Target, a response regulator from Pseudomonadota: MARKHILIVDDSPTDVQALTDQLGQIGDFEISVATDGEEGVKKANDLLPDLILMDIVMPGMNGFRATREITRTEKTAHIPVLIVTTKEQMSDNIWAIRQGACGFLNKPVDLQELKPLVEEALA

Starting minibinder: PEEAYKLIEEIRELIRELFENDPYYRETAIDILEFAREDIESNPEDAIQDLKDLVVYIVDKSDDEELIEKIKELIEELIEEIRALSQ

The predicted pose of the binder on its target:
């Protein structure tokens, strides 16, 4: 059975490691990482992951624009994007959904919240 | 489309004033406005929805009622311009 591929777009090595560890508790996933929005868009196009976990605040292209680019490009429009952000960006979740995200999570990420969203996005 | 783009520049300057001391809110509001700008000619209904989302955002994040009303008036004028272009 082919492993599902998850792309993490986040400029924080600590947050990337935490997400990777939590994803390992959910299943056996192939993990790729991008450290800014532009790299995230490029890797979404190049790798066609099954799910993207997208931070909002990153240098250069932020997560809102990256999500819009991914969801408006025919090749990548099918890929679910789950926003993972801090509580200070929580008030922006409506606008993130408007750009095409399939859901959002607050940092620090709780496994009980992450697991059902990941399983639903990959179903 | 010159009038619509002129209105966008006016709105942008007022957003900078509205969120002078709130760079995160300012950057986010400018992003919403810029998304609308990108869609004016090719995706006018999306541009209009982005402008409506911008109104919701500034009302939620600011207490400056006078400046909010000024921005809202320009946004309504911009929406009318976009609708005229899409005829």
């Amino acid at each position: 059975m082919a492993r599902k591929h998850i792309l993490i777009v986040d400029d924080s090595p600590t947050d990337v490691q935490a997400l990777t560890d939590q994803l390992g508790q959910i299943g056996d996933f192939e993990i790729s990482v991008a450290t800014d929005g532009e790299e995230g868009v490029k890797k979404a196009n190049d790798l066609l992951p099954d799910l993207i976990l997208m931070d909002i605040v990153m240098p250069g292209m932020n997560g809102f624009r990256a999500t819009r680019e991914i969801t408006r490009t025919e090749k990548t429009a099918h890929i679910p994007v789950l926003i993972v952000t801090t509580k200070e960006q929580m008030s922006d979740n409506i606008w993130a959904i408007r750009q095409g995200a399939c859901g959002f999570l607050n940092k620090p990420v709780d496994l009980q919240e992450l697991k059902p969203l990941v399983e639903e996005a990959l179903a | 489309p010159e009038e619509a783009y002129k209105l966008i520049e006016e709105i942008r300057e007022l957003i900078r004033e509205l969120f002078e001391n709130d760079p995160y809110y300012r950057e986010t509001a400018i992003d919403i406005l810029e998304f609308a700008r990108e869609d004016i000619e090719s995706n006018p209904e999306d541009a209009i929805q982005d402008l409506k989302d911008l109104v919701v955002y500034i009302v939620d994040k600011s207490d400056d009622e006078e400046l909010i009303e000024k921005i809202k008036e320009l946004i309504e004028e911009l929406i009318e311009e976009i609708r005229a272009l899409s005829q």

The site centers on two target helices, one carrying Phe64, Arg65 and Arg68, the other Ser91, Trp95 and Arg98, with loop residues such as Val57 and Asn62 alongside. The binder meets it with its second and third helices. All structures and binding effects here are a model's predictions, not measurements.

Every replacement is in the binder, and each mutant is compared with the parent, the best design so far.

Problem: What does Q49L+D53E do? Both original residues touch target Arg98, Asp53 through a salt bridge, and Asp53 also lies against target Trp95.

Solution: The pair is predicted to be tolerated, and the parent stays. Leu49 still touches Arg98, while Glu53 keeps only Trp95, suggesting that this salt bridge is dispensable.

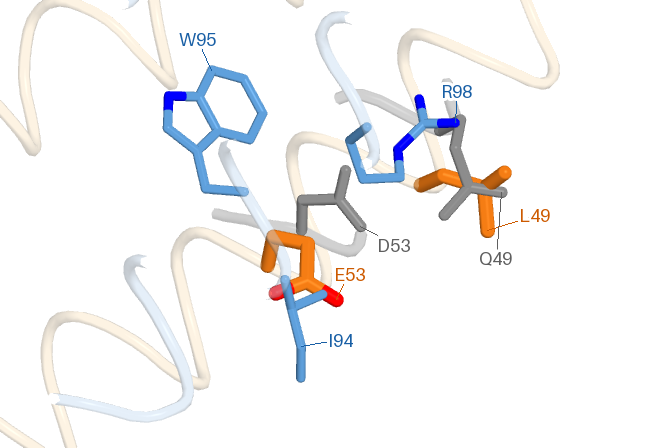
Q49L+D53E near target Trp95 and Arg98, with old side chains gray, new ones orange and target residues blue. Each close-up shows one of several predicted models, with close polar atoms joined by dashes; the text counts only contacts that most of the models share.

Problem: How does Y24N+D31N+I32A+F35W fare? On the target, Tyr24 touches Val57, Asp31 hydrogen-bonds to Asn62, Ile32 meets Trp95, and Phe35 lies against Arg65, Arg68, Trp95 and Gln99.

Solution: It is computed to be unfavorable, with no reliable placement on the target. Lost hydrophobic surface at 24 and 32 may contribute, but no replacement is tested alone.

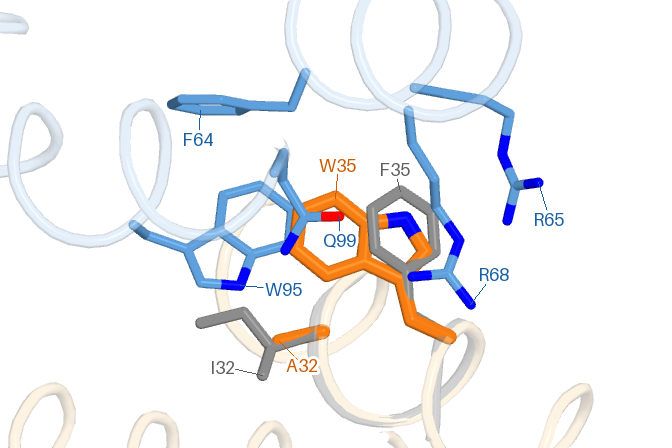
F35W and I32A overlaid on the parent's pose, near target Arg65, Arg68 and Trp95.

Problem: What about F35Y+D53T? Phe35 sits among target Arg65, Arg68, Trp95 and Gln99, while Asp53 touches target Trp95 and Arg98.

Solution: This mutant is far superior by the score and becomes the parent. Tyr35 rests on Arg68 and Trp95, and Thr53 on target Ile94 and Trp95, nonpolar neighbors that plausibly suit its methyl group. Binder Asp46 and Asp50 gain salt bridges to Arg98, while binder Glu38 and Asp39 lose theirs to other arginines. The two replacements' contributions cannot be separated.

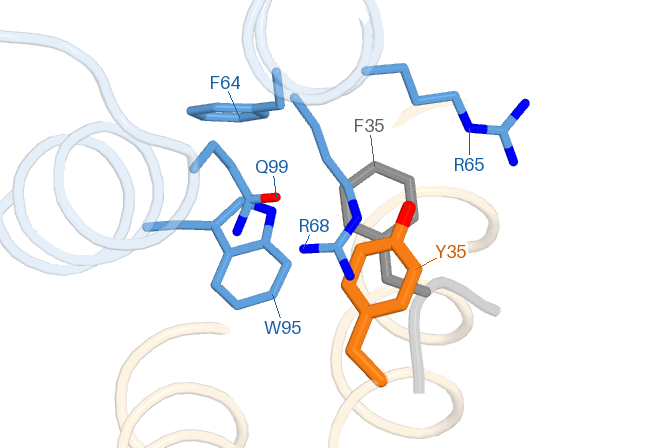
F35Y beside target Arg65, Arg68, Trp95 and Gln99.

Problem: What happens with D50T? Asp50 lies against target Trp95 and pairs with target Arg98.

Solution: The replacement is predicted to be damaging. Thr50 keeps Trp95 but offers Arg98 only a hydrogen bond, and binder Asp46 loses its salt bridge too. The arginine probably favors a charged partner here.

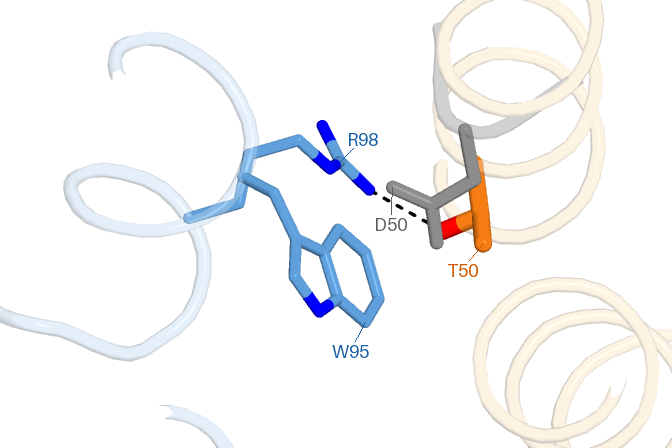
D50T with target Trp95 and Arg98.

Problem: How does Y24F compare? Tyr24 touches Val57 and Asn62 in the target's loop.

Solution: It is predicted to be advantageous and is carried forward. Phe24 keeps both contacts and adds target Ile56 and Phe64. Without the hydroxyl, the ring likely settles more easily into this largely hydrophobic patch.

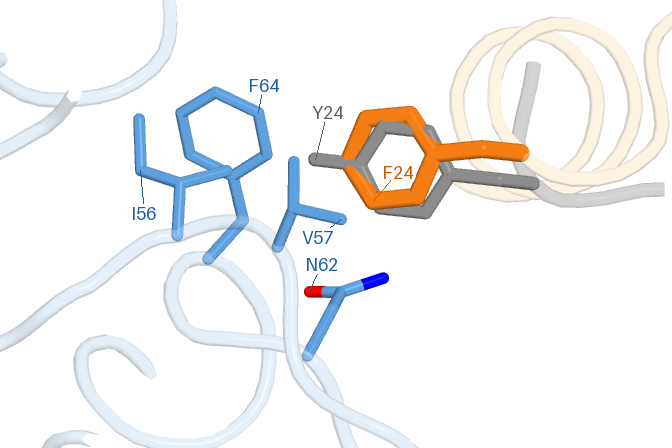
Y24F among target Ile56, Val57, Asn62 and Phe64.

Problem: What comes of Y35E+D46G+Q49D+V56L? On the target, Tyr35 covers Arg68 and Trp95, Asp46 pairs with Arg98, Gln49 grazes that arginine, and Val56 touches Ser91.

Solution: The set is computed to be neutral, leaving the parent in place. Gly46 and Asp49 make no lasting contact, and Leu56 only brushes the target. Glu35, however, forms salt bridges with target Arg68, Arg72 and Arg98, perhaps offsetting the losses.

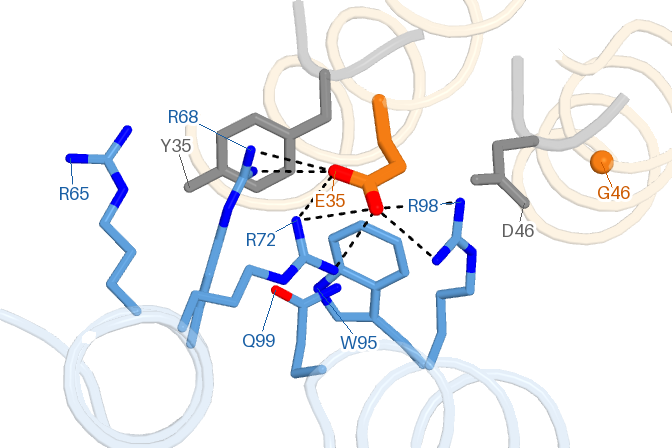
Y35E and D46G near target Arg68, Arg72, Trp95 and Arg98.

Problem: What is the effect of D50E+V56I+Y57F+K61R? Asp50 meets target Trp95 and Arg98, Val56 and Tyr57 touch target Ser91, and Lys61 bonds to target Gln89 and Asp92.

Solution: Although each replacement is conservative, the mutant is far inferior by the score. The model cannot dock it with confidence, so contacts offer no explanation.

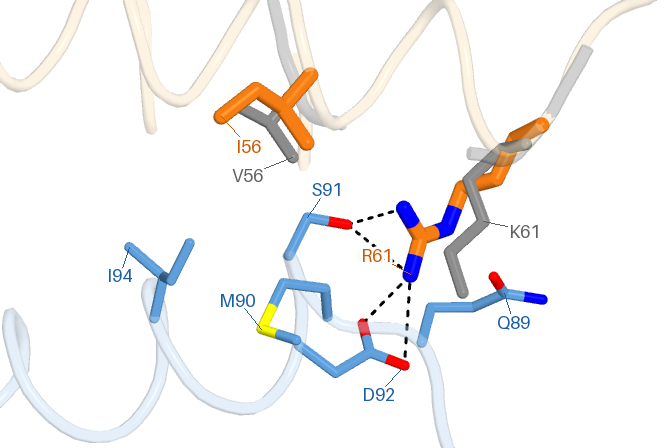
K61R and V56I near target Gln89, Ser91 and Asp92.

Problem: And Y35E+D46E+D50Y+Y57F? Tyr35 rests on target Arg68 and Trp95, both aspartates pair with target Arg98, and Tyr57 touches target Ser91.

Solution: This is predicted to be severely damaging, and the binding mode is uncertain. Trading Asp50's charge for a bulky ring is one possible cause among several.

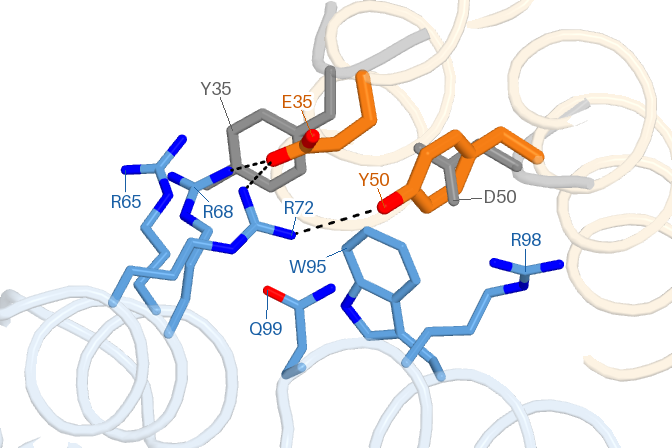
Y35E and D50Y near target Arg68, Trp95 and Arg98.

Problem: Where does D46W+D50E land? Both aspartates form salt bridges with target Arg98, and Asp50 also touches target Trp95.

Solution: The pair is computed to be strongly unfavorable. Trp46 lies against Arg98 without its predecessor's salt bridge or backbone hydrogen bond. Glu50 keeps its charge pair but leaves Trp95, so both positions give something up.

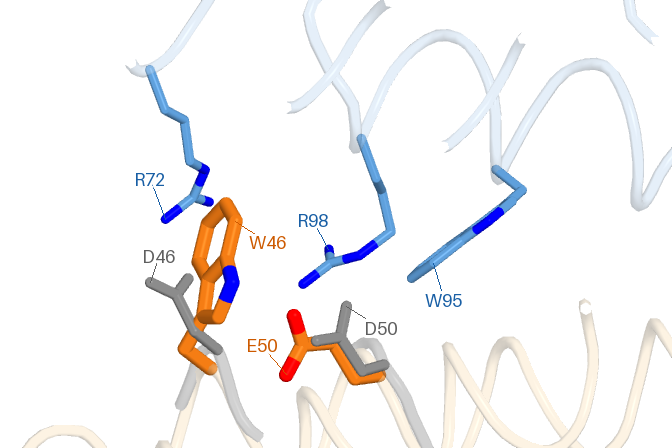
D46W+D50E with target Arg72, Trp95 and Arg98.

Problem: What does D50E do alone? Asp50 touches both Trp95 and Arg98 of the target.

Solution: It is inferior by the score. Glu50 still pairs with Arg98 but misses Trp95, so length seems to matter as well as charge. The drop is smaller than the previous mutant's, implying that Trp46 adds a cost there.

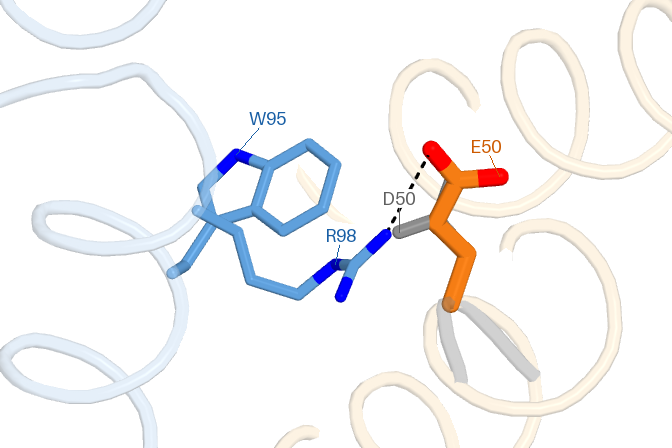
D50E beside target Trp95 and Arg98.

Problem: How does E13T+E27G+D50K+V56L perform? Glu13 has no stable target contact, Glu27 pairs with target Arg65, Asp50 with target Arg98, and Val56 touches target Ser91.

Solution: The combination is predicted to be highly damaging. Thr13 stays out of contact, Leu56 grazes the target, Gly27 gives up its salt bridge, and Lys50 puts a positive charge next to Arg98. Repulsion and lost charge pairing are likely contributors.

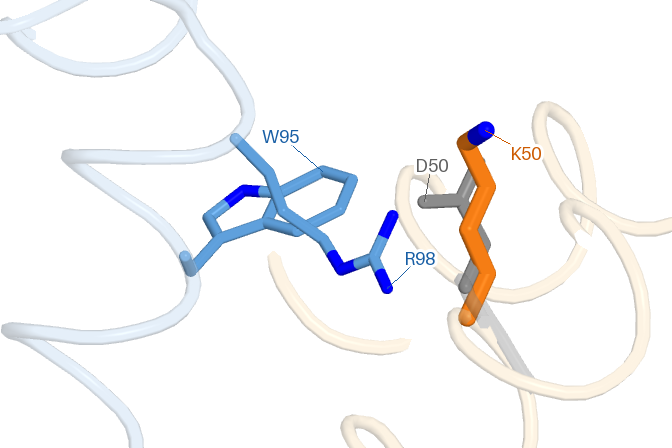
D50K near target Trp95 and Arg98.

Problem: What follows from T28V+I32M+V56L+D60E? On the target, Thr28 touches Phe64, Ile32 meets Trp95, Val56 meets Ser91, and Asp60 hydrogen-bonds with Gln89 and Ser91.

Solution: The mutant is computed to be favorable and becomes the parent. Val28 and Met32 keep the same aromatic partners, though binder Phe24 loses Phe64. Leu56 adds target Met90, and Glu60 hydrogen-bonds to the backbone of Met90 and Ser91, plus the serine's side chain. Longer reach may help, but the credit belongs to the set.

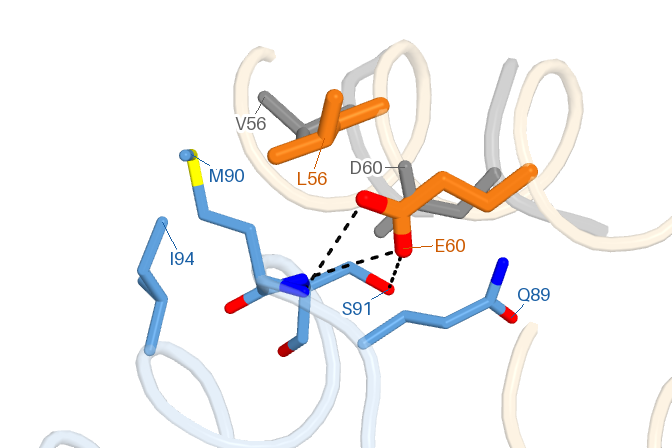
D60E and V56L beside target Gln89, Met90 and Ser91.

Problem: What about F24V+Y57A? Phe24 rests on target Ile56, Val57 and Asn62, and Tyr57 on target Ser91.

Solution: By the score, this pair is inferior. Val24 reaches only Val57, Ala57 hardly meets Ser91, and binder Asp46 loses its bonds to target Arg98. The smaller side chains probably bury less surface.

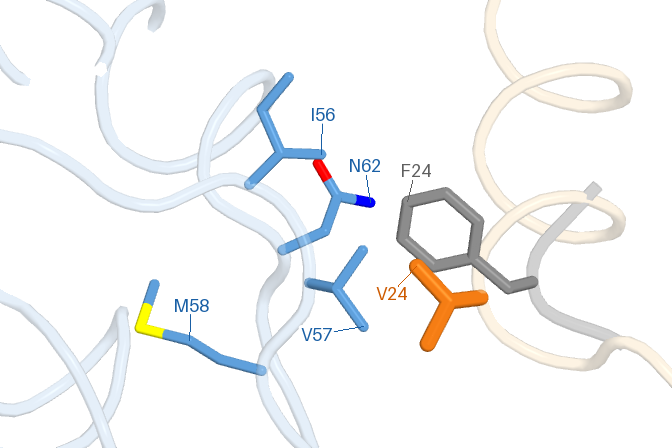
F24V near target Ile56, Val57 and Asn62.

Problem: How does T53F fare? Thr53 sits against target Ile94 and Trp95.

Solution: It is computed to be unfavorable. Phe53 keeps both partners and adds target Arg98, so the contacts do not explain the decline. The ring may be too bulky for this spot.

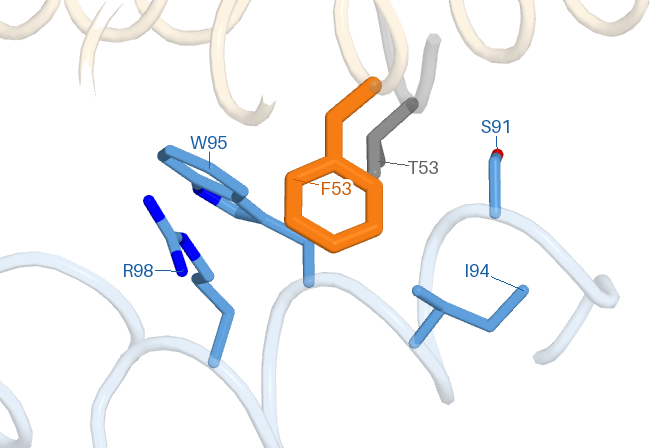
T53F with target Ile94, Trp95 and Arg98.

Problem: What does D46N change? Asp46 holds target Arg98 through a salt bridge and a backbone hydrogen bond.

Solution: The replacement is predicted to be tolerated, and the parent is kept. Asn46 retains the backbone bond and swaps the salt bridge for a hydrogen bond. Charge appears less important here than at 50.

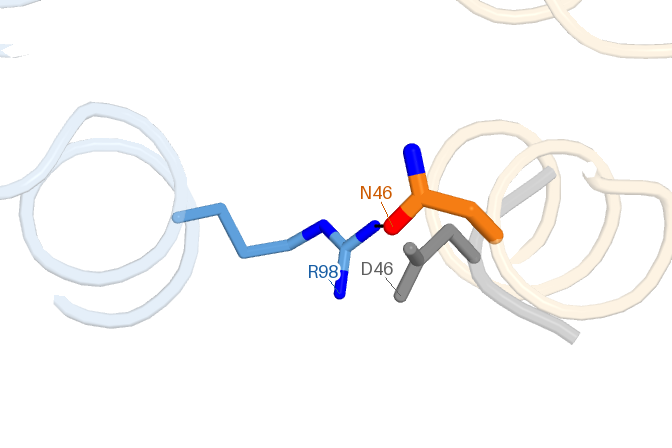
D46N beside target Arg98.

Problem: What is the effect of Q49E? Gln49 only skims target Arg98.

Solution: It is level with the parent by the score and is not adopted. Glu49 remains just as marginal, presumably too poorly placed to exploit its charge.

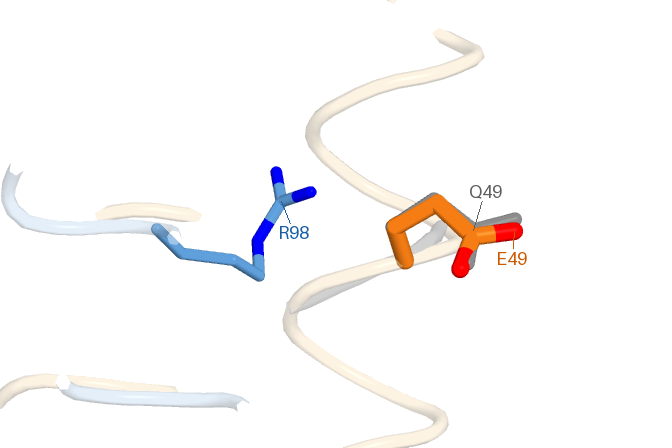
Q49E near target Arg98.

Problem: What happens with E60K? Glu60 touches target Gln89 and hydrogen-bonds to target Met90 and Ser91.

Solution: This replacement is predicted to be very damaging. Lys60 keeps only the Gln89 contact, and binder Leu56 loses Met90 and Ser91. A carboxylate accepts hydrogen bonds from backbone NH groups and lysine cannot, which likely explains the loss.

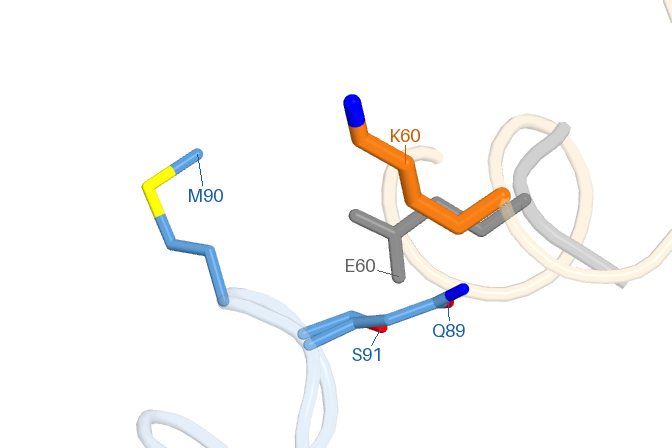
E60K with target Gln89, Met90 and Ser91.

Problem: How does F24L+D31N+Y57L+E60A compare? Phe24 covers target Ile56, Val57 and Asn62, Asp31 pairs with target Arg65, and Tyr57 and Glu60 both meet target Ser91.

Solution: The set is computed to be highly unfavorable, yielding no trustworthy complex. Alanine cannot supply Glu60's side-chain hydrogen bonds, though any of the replacements could contribute.

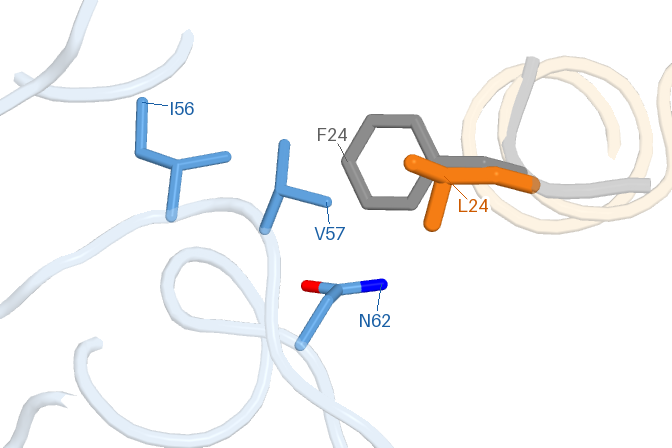
F24L overlaid on the parent's pose, near target Ile56, Val57 and Asn62.

Problem: What comes of E27S+M32I+D50N+L56T? On the target, Glu27 bonds to Asn62 and Arg65, Met32 touches Trp95, Asp50 pairs with Arg98, and Leu56 meets Met90 and Ser91.

Solution: The mutant is inferior by the score. Ile32 keeps Trp95, but Ser27 only brushes its partners, Asn50 trades a salt bridge for a hydrogen bond, and Thr56 loses Met90. Weaker pairing with the arginines is a plausible cause.

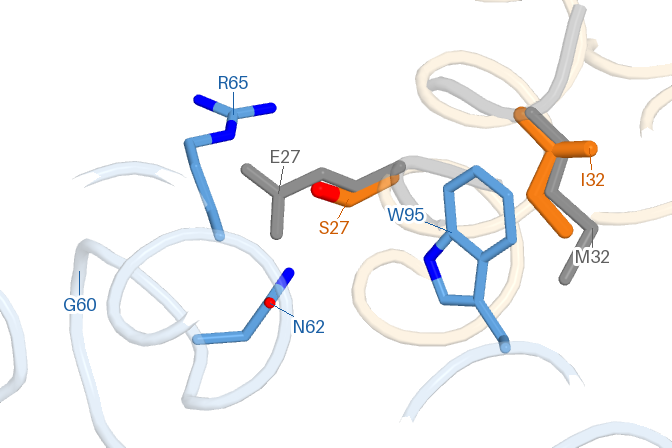
E27S and M32I near target Asn62, Arg65 and Trp95.

The best design carries Y24F+T28V+I32M+F35Y+D53T+V56L+D60E. It is far superior to the start by the score, with a confidently predicted interface.

Final sequence: PEEAYKLIEEIRELIRELFENDPFYREVAIDMLEYAREDIESNPEDAIQDLKTLVLYIVEKSDDEELIEKIKELIEELIEEIRALSQ

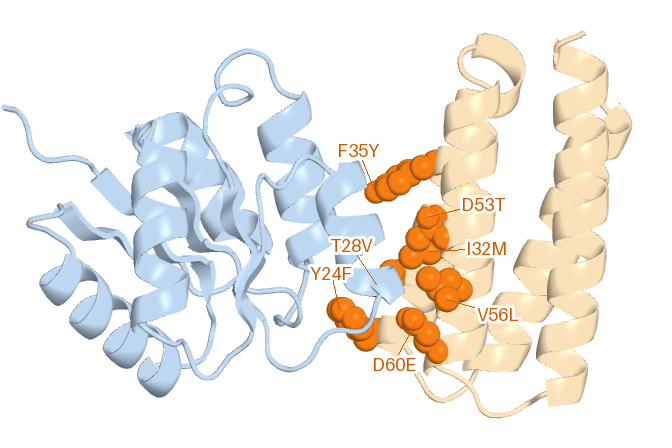
The final complex, with the target pale blue, the binder pale orange and the changed side chains as orange spheres.

For this target, the predictions favor hydrophobic packing supported by well-placed acids. Binder position 24 prefers phenylalanine against target Ile56 and Val57. Binder Val28 covers target Phe64, while Met32, Tyr35 and a compact Thr53 surround target Trp95, although these were adopted only in combinations.

Binder position 50 prefers aspartate, which reaches both Trp95 and Arg98 of the target. Glutamate suits position 60, accepting hydrogen bonds from target Met90 and Ser91 beside binder Leu56 and Tyr57. Acids at 27 and 31 complement target Arg65. Position 49 is permissive, and 46 accepts asparagine.

The modelled results argue against lysine at 60, longer or non-acidic side chains at 50, large rings at 46 or 53, and shrinking the aromatics at 24 and 57 together.